Engineer: The target is the endoribonuclease YbeY from Candidatus Magasanikbacteria: MHQQQITRQIRTFCHRCRMQNRKCQRFNTLTDCMSRCTVYVTVLPFGISKKTIQQVVFFTLKKTGHEGSVSVHCIGEKRMRGLNRLHRGVDRPTDVLSFSALEGMPPVADPDETDIGDIFIAIPVIKRQAKRFGITFRDEFYRMLVHGVLHLVGYDHEQKNDAERMFFLQESIVKKIV

The starting design is a 77-residue minibinder: SEEERVDRRIREIVRKLKEEFSEDLARRLIGILVSAYRLALRRGLGYEDALRAAVQIVRRSKEFRDEREKEAFARIV

Predicted structure:
Amino acid sequence: MHQQQITRQIRTFCHRCRMQNRKCQRFNTLTDCMSRCTVYVTVLPFGISKKTIQQVVFFTLKKTGHEGSVSVHCIGEKRMRGLNRLHRGVDRPTDVLSFSALEGMPPVADPDETDIGDIFIAIPVIKRQAKRFGITFRDEFYRMLVHGVLHLVGYDHEQKNDAERMFFLQESIVKKIV
Amino acid sequence: SEEERVDRRIREIVRKLKEEFSEDLARRLIGILVSAYRLALRRGLGYEDALRAAVQIVRRSKEFRDEREKEAFARIV
Repeated sequence: MHQQQITRQIRTFCHRCRMQNRKCQRFNTLTDCMSRCTVYVTVLPFGISKKTIQQVVFFTLKKTGHEGSVSVHCIGEKRMRGLNRLHRGVDRPTDVLSFSALEGMPPVADPDETDIGDIFIAIPVIKRQAKRFGITFRDEFYRMLVHGVLHLVGYDHEQKNDAERMFFLQESIVKKIV
Repeated sequence: SEEERVDRRIREIVRKLKEEFSEDLARRLIGILVSAYRLALRRGLGYEDALRAAVQIVRRSKEFRDEREKEAFARIV
């Protein structure tokens, strides 16, 4: 029911925008018009469907007042190691990397073209961390996915109080999904 | 190793949180703990220092309703 409601709302707004043409060119004033989540899987996140990943992303975007396109990449350790080396100069895999397209970019003219960014999740790293902590892979994956979206939309944990605020928001969102 | 010892300590804390608190509160406390621990490690803290930092973040969180819950958490960690 919740999933069908979200899908119906997205289709309704997209259809209306196409029929009128001009409404699809309005910027973020149509915040629920075009959220899109593309999921690329090279390593399967067992027990978690692409549809569920999309729903988690949409819910997190809505809770933070954002709309736009997010790409989620479920990958292995070798690819994550390469990305982490390039991005942070550390030659080892990490659990999640987020690359925001929003930072320093002016708003695009067409909301359908708003790219929020990419989230890369290293499935084997998440599995090992879950085992180490005595928690389920499912809980850890959802936590990391929400965490990645929060980073994309500009939540920062460089300061101690910012981290506490981000983790509190993260867990309030995860609570609604589990 | 230090990593293995701290991992065992975290698993013990997780188990005790599940025993002491409601499922909902335990899940939230565990989520904050492991998230803060991962962040501390990424910032370059050693394993024991990362756990200590994560525990302090949980203690300062607004998840506890009263002092009894805070005291119960303090006994676990």

How does it sit?

Analyst: All structures and binding effects here are computed predictions, with no laboratory measurement behind them. Residues I number up to 77 are the binder's, and higher ones are the target's. The binder's second helix runs past Phe133, Glu140 and Phe167. Its first helix meets Arg132 and Phe133, and its third reaches Glu164.

Engineer: What happens with threonine in place of Ile57, which rests against Glu164 from the third helix?

Analyst: It is predicted to improve binding, and this design becomes the current lead. Thr57 only grazes Glu164 and Phe167. A smaller, polar side chain may be more comfortable beside a carboxylate.

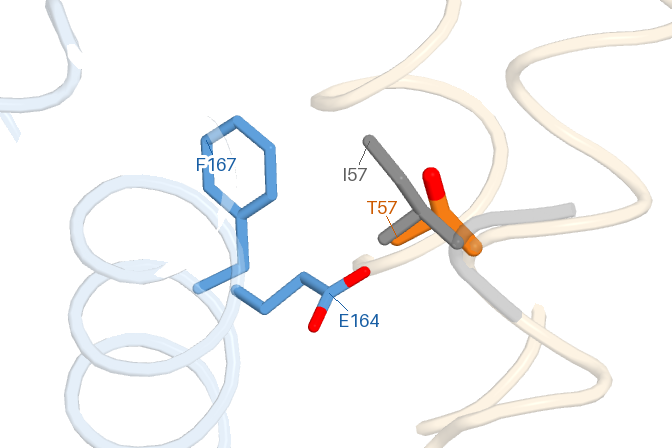
Threonine in place of Ile57 near Glu164 and Phe167, with the old side chain gray, the new one orange and target residues blue. Dashes in these pictures mark polar contacts in a single prediction; the discussion ignores those that don't recur across predictions.

Engineer: In the first helix, Ile10 lies against Phe133. How does tyrosine do there?

Analyst: That design is inferior by the score, so isoleucine stays. Tyr10 adds a hydrogen bond to Phe133's backbone, but Asp7 and Arg11 lose packing against Arg132, and Arg11 against Phe133. The ring may crowd its neighbors away.

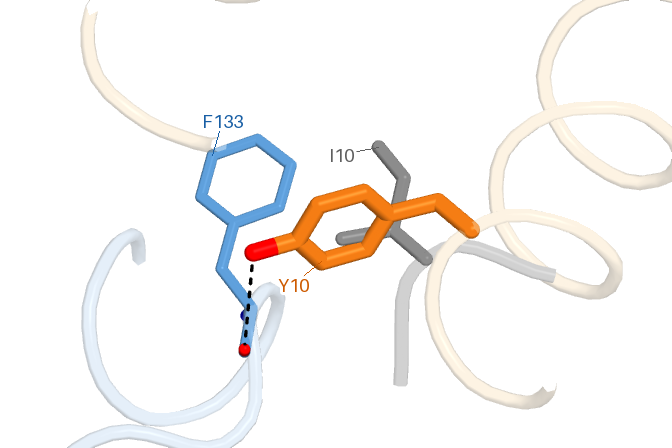
Tyrosine in place of Ile10, beside the target's Phe133.

Engineer: And phenylalanine in place of Ala36 with tryptophan in place of Leu39? Both old residues touch Phe167 from the second helix, and Leu39 also meets His157.

Analyst: The pair is predicted to stabilize the complex and joins the current lead. Phe36 covers Lys160, Glu164 and Phe167. Trp39 hydrogen-bonds to His157's backbone and contacts His157, Gln159, Lys160, Ala163 and Phe167. The rings probably bury more surface, though neither can be credited alone.

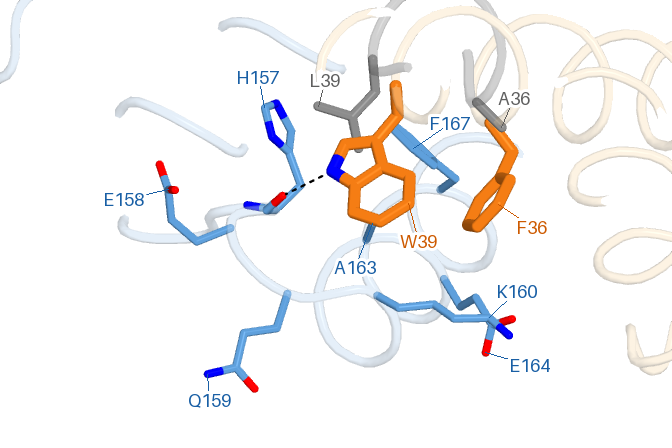
Phenylalanine in place of Ala36 and tryptophan in place of Leu39, near His157, Lys160, Glu164 and Phe167.

Engineer: Val34, on the same helix, touches Phe133. What about isoleucine?

Analyst: Predicted binding is about unchanged, and valine remains. Ile34 also reaches Ile135, so there seems to be room for another carbon but little reward for it.

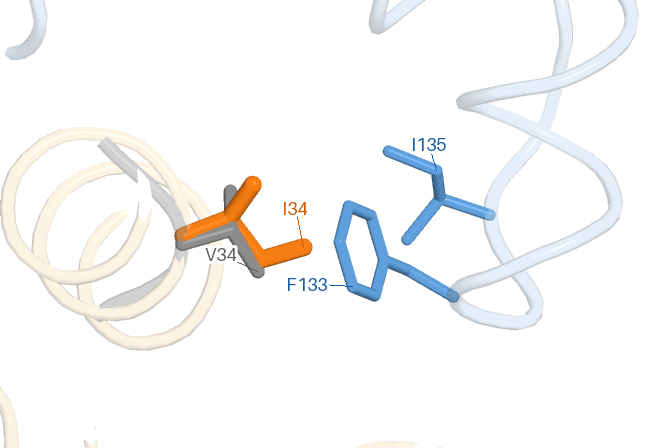
Isoleucine in place of Val34, with Phe133 and Ile135.

Engineer: Near that helix's start, Arg28 sits against the likewise positive Lys175. What does phenylalanine do in its place?

Analyst: This design is superior by the score and takes over as the current lead. Phe28 lies against Phe168 and Glu171, while the binder's Glu63 gains a salt bridge with Lys175. Relief of charge repulsion is a plausible reason.

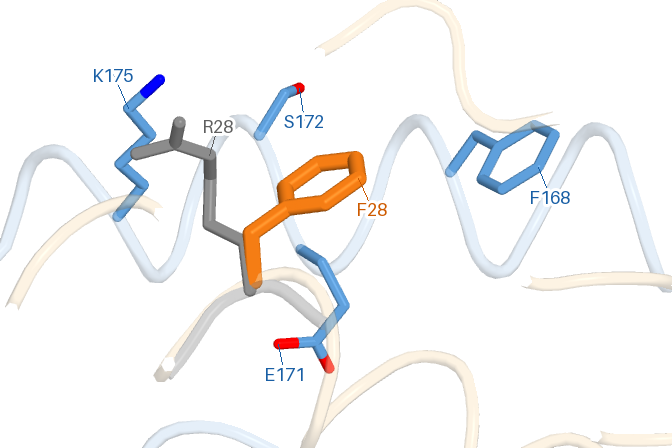
Phenylalanine in place of Arg28, near Phe168, Glu171 and Lys175.

Engineer: What about methionine in place of Tyr37, another second-helix residue leaning on Phe133?

Analyst: The score hardly moves, so tyrosine is kept. Met37 only brushes Phe133, suggesting that this ring-to-ring contact is dispensable.

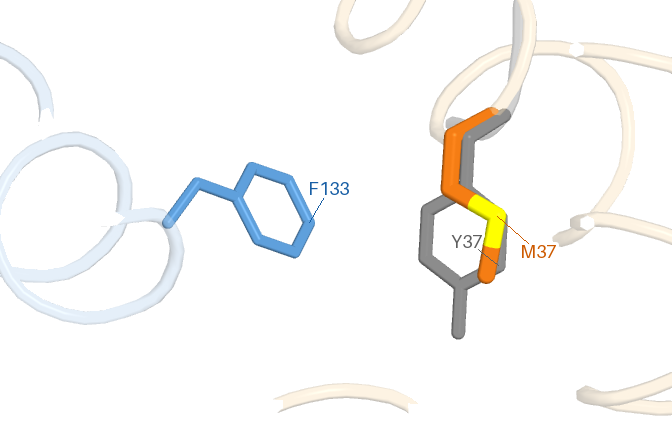
Methionine in place of Tyr37, beside Phe133.

Engineer: Phe36 covers Lys160, Glu164 and Phe167. Suppose it becomes tyrosine?

Analyst: The complex is predicted to be about as stable, and the current lead stands. Tyr36 keeps Glu164 and Phe167 but loses Lys160. Either ring seems to serve.

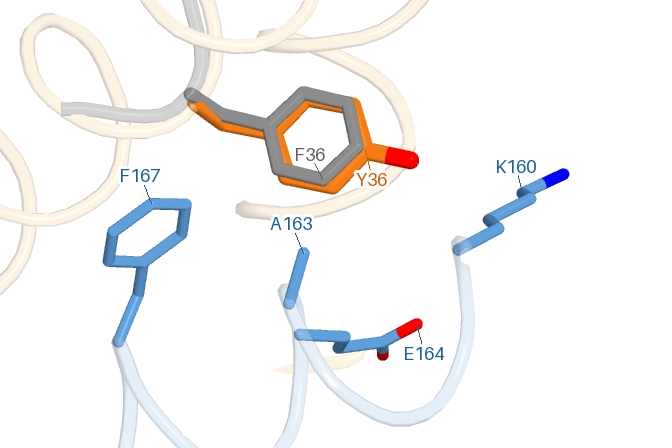
Tyrosine in place of Phe36, near Lys160, Glu164 and Phe167.

Engineer: At the second helix's far end, Arg43 makes a salt bridge and a backbone hydrogen bond with Glu158. How does asparagine compare?

Analyst: It is level by the score and isn't adopted. Asn43 scarcely reaches Glu158. Those bonds may be worth little because water competes for them.

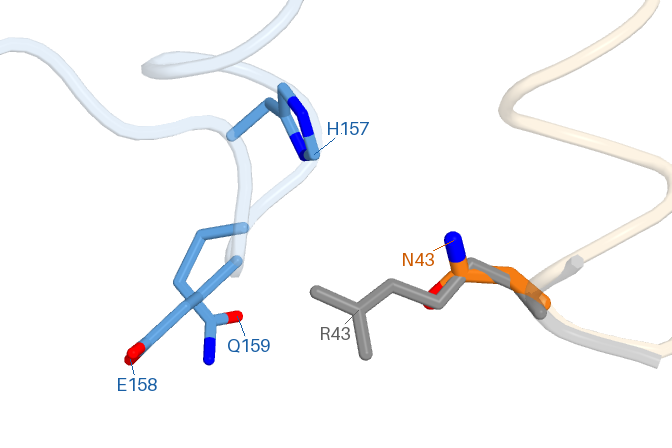
Asparagine in place of Arg43, near His157, Glu158 and Gln159.

Engineer: Back at Ile10 and its contact with Phe133, what about valine?

Analyst: Predicted binding stays much the same, and Ile10 remains. Val10 still meets Phe133, so a compact hydrophobic side chain appears sufficient.

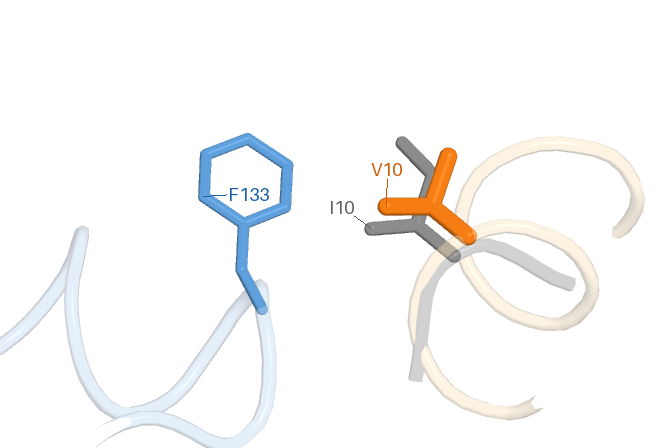
Valine in place of Ile10, beside Phe133.

Engineer: Its neighbor Arg11 touches Arg132 and Phe133 and hydrogen-bonds to Arg132's backbone. And glutamate there?

Analyst: The designs score about equally, so arginine stays. Glu11 retains only Phe133, which Asp7 now touches too. Reversing the charge produces no salt bridge with Arg132, and the lost hydrogen bond seems expendable.

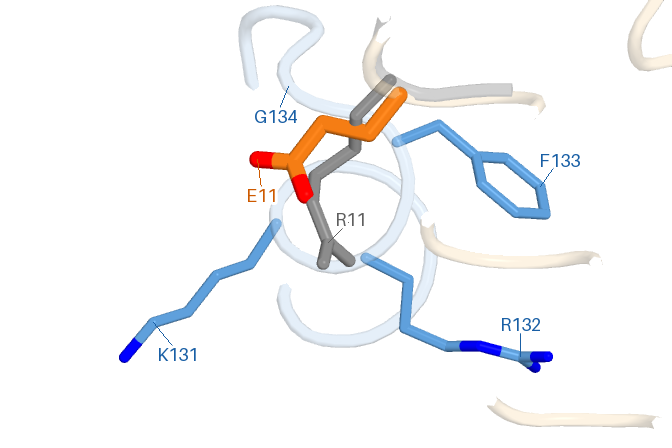
Glutamate in place of Arg11, near Arg132 and Phe133.

Engineer: Take leucine in place of Trp39 with valine in place of Arg60. Trp39 spans His157 to Phe167, while Arg60, on the third helix, pairs with Glu164 near the positive Lys160.

Analyst: Together they are predicted to impair binding, and both are dropped. Leu39 holds only His157 and Phe167, without the hydrogen bond, and Val60 makes no lasting contact. The shrunken footprint, the missing salt bridge or both could be responsible.

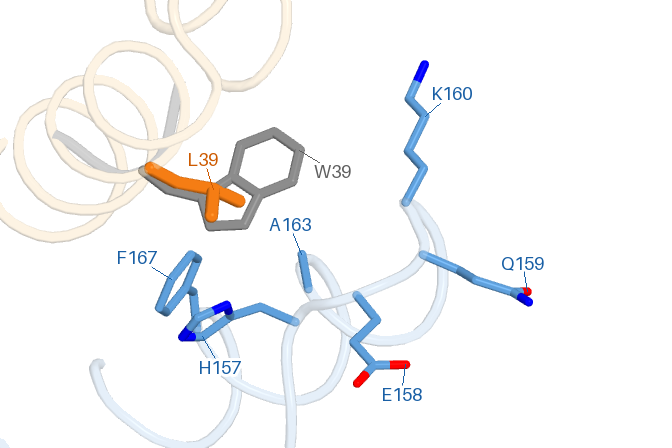
Leucine in place of Trp39, near His157, Lys160, Ala163 and Phe167.

Engineer: Early in the second helix, Arg27 forms a salt bridge with Asp139 and touches Val178. What about phenylalanine?

Analyst: That mutation is predicted to destabilize the complex, so Arg27 stays. Phe27 contacts Asp139, Val174, Lys175 and Val178, but the wider packing apparently cannot make up for leaving the aspartate without its partner.

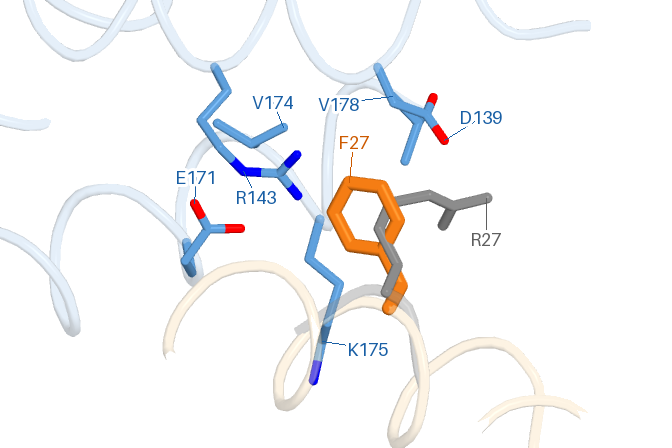
Phenylalanine in place of Arg27, near Asp139, Val174, Lys175 and Val178.

Engineer: Phe28 rests on Phe168 and Glu171. How does glutamine fare?

Analyst: About equally by the score, and the current lead keeps phenylalanine. Gln28 touches Lys175 instead. Since both uncharged residues do similarly, the earlier gain probably owes more to removing arginine than to adding a ring.

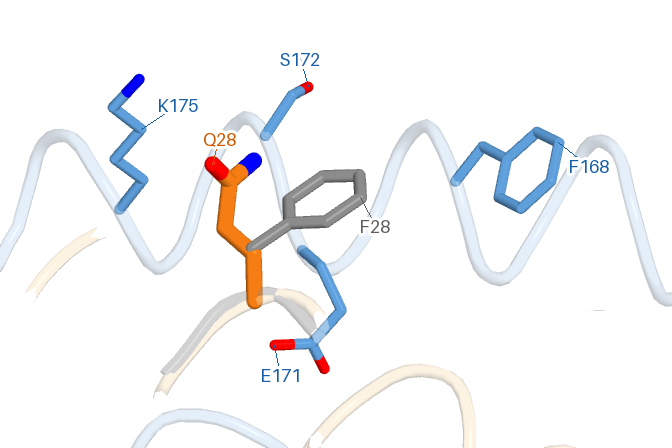
Glutamine in place of Phe28, near Phe168, Glu171 and Lys175.

Engineer: And tyrosine in place of Arg43, the partner of Glu158?

Analyst: No real change in binding is predicted, and arginine is retained. Like asparagine, Tyr43 makes only glancing contact with Glu158, so this position looks permissive.

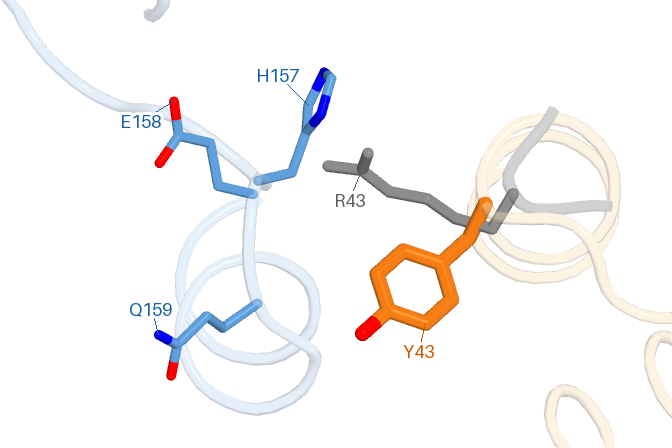
Tyrosine in place of Arg43, near His157, Glu158 and Gln159.

Engineer: Consider glutamate in place of both Gly31 and Arg42 in the second helix. Gly31 just skims Arg143 and Glu171, and Arg42 pairs with Asp95.

Analyst: The design is far inferior by the score and is set aside. Glu31 gains a salt bridge with Arg143 but sits near the negative Asp139 and Glu171. Glu42 loses Asp95 and only grazes Arg92, though Arg38 picks up Asp95. Repulsion, crowding and the lost pairing could all contribute.

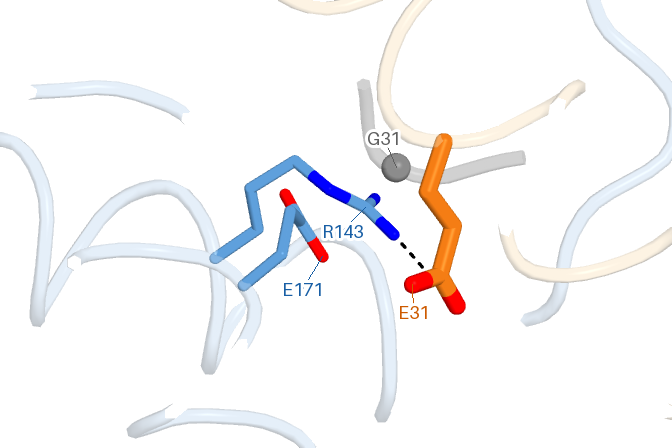
Glutamate in place of Gly31, with Arg143 and Glu171.

Engineer: What about phenylalanine alone in place of Gly31, by Arg143 and Glu171?

Analyst: It is predicted to impair binding severely, so glycine stays. Phe31 presses on both residues, while Ser35 loses its hydrogen bond to Gln170, Phe36 loses Lys160 and Thr57 loses Glu164. The helix probably lies too close here for a large side chain, which would also fit the glutamate result.

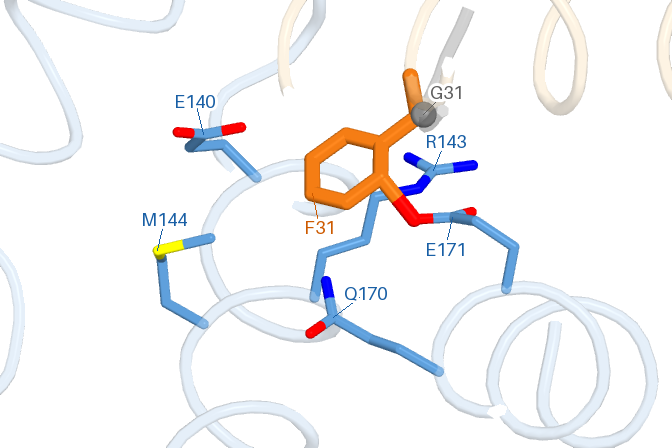
Phenylalanine in place of Gly31, near Arg143, Gln170 and Glu171.

Engineer: And glycine in place of Ser35 with alanine in place of Arg38? In mid-helix, Ser35 touches Phe167 and hydrogen-bonds to Gln170, while Arg38 touches Gln129 and pairs with Glu140.

Analyst: A large destabilization of the complex is predicted, and neither is kept. Gly35 hardly meets Phe167, Ala38 has no persistent contact, and Arg42 loses its salt bridge with Asp95. Stripping these central polar contacts is the likely cause, and glycine may also loosen the helix, but the mutations' shares can't be separated.

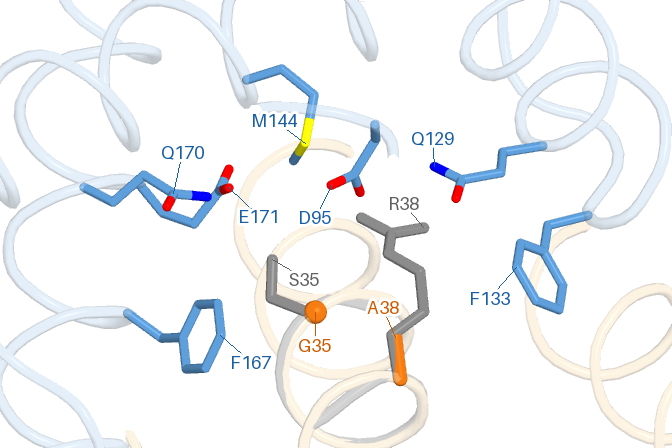
Glycine in place of Ser35 and alanine in place of Arg38, near Asp95, Gln129, Phe167 and Gln170.

Engineer: Which design is best overall?

Analyst: The one carrying Phe28, Phe36, Trp39 and Thr57: SEEERVDRRIREIVRKLKEEFSEDLARFLIGILVSFYRWALRRGLGYEDALRAAVQTVRRSKEFRDEREKEAFARIV

It is far superior to the start by the score, and its interface is predicted with confidence.

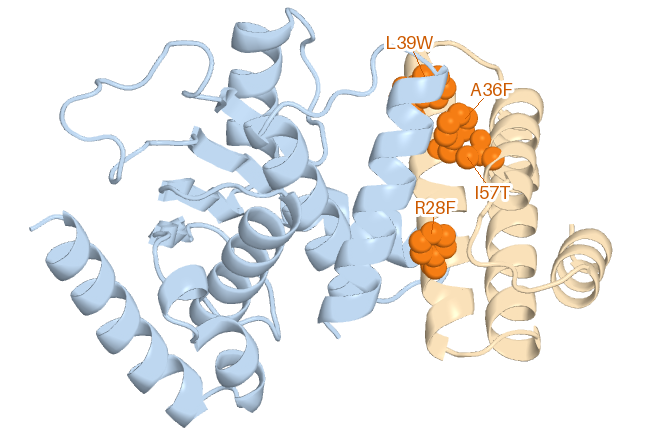
The final complex, with the target pale blue, the binder pale orange and side chains that differ from the start as orange spheres.

Engineer: So what does this target want from a binder?

Analyst: The predictions favor a close-fitting second helix with glycine at 31, arginine at 27 facing Asp139, and Ser35 and Arg38 facing Gln170 and Glu140, though those two are only assessed together. They favor aromatic residues at 36 and 39, as a pair, over the patch from His157 to Phe167. Position 28, near Lys175, does better uncharged, 57 prefers threonine to isoleucine, and 10 suits a compact hydrophobic residue against Phe133. Positions 11, 34, 37 and 43 tolerate the substitutions examined.

They disfavor bulk at 31, tyrosine at 10 and phenylalanine at 27. Arg42 and Arg60 are prudent to keep, although neither is changed alone. Extra contacts do not appear to help when they displace neighbors or cost a useful charge pair.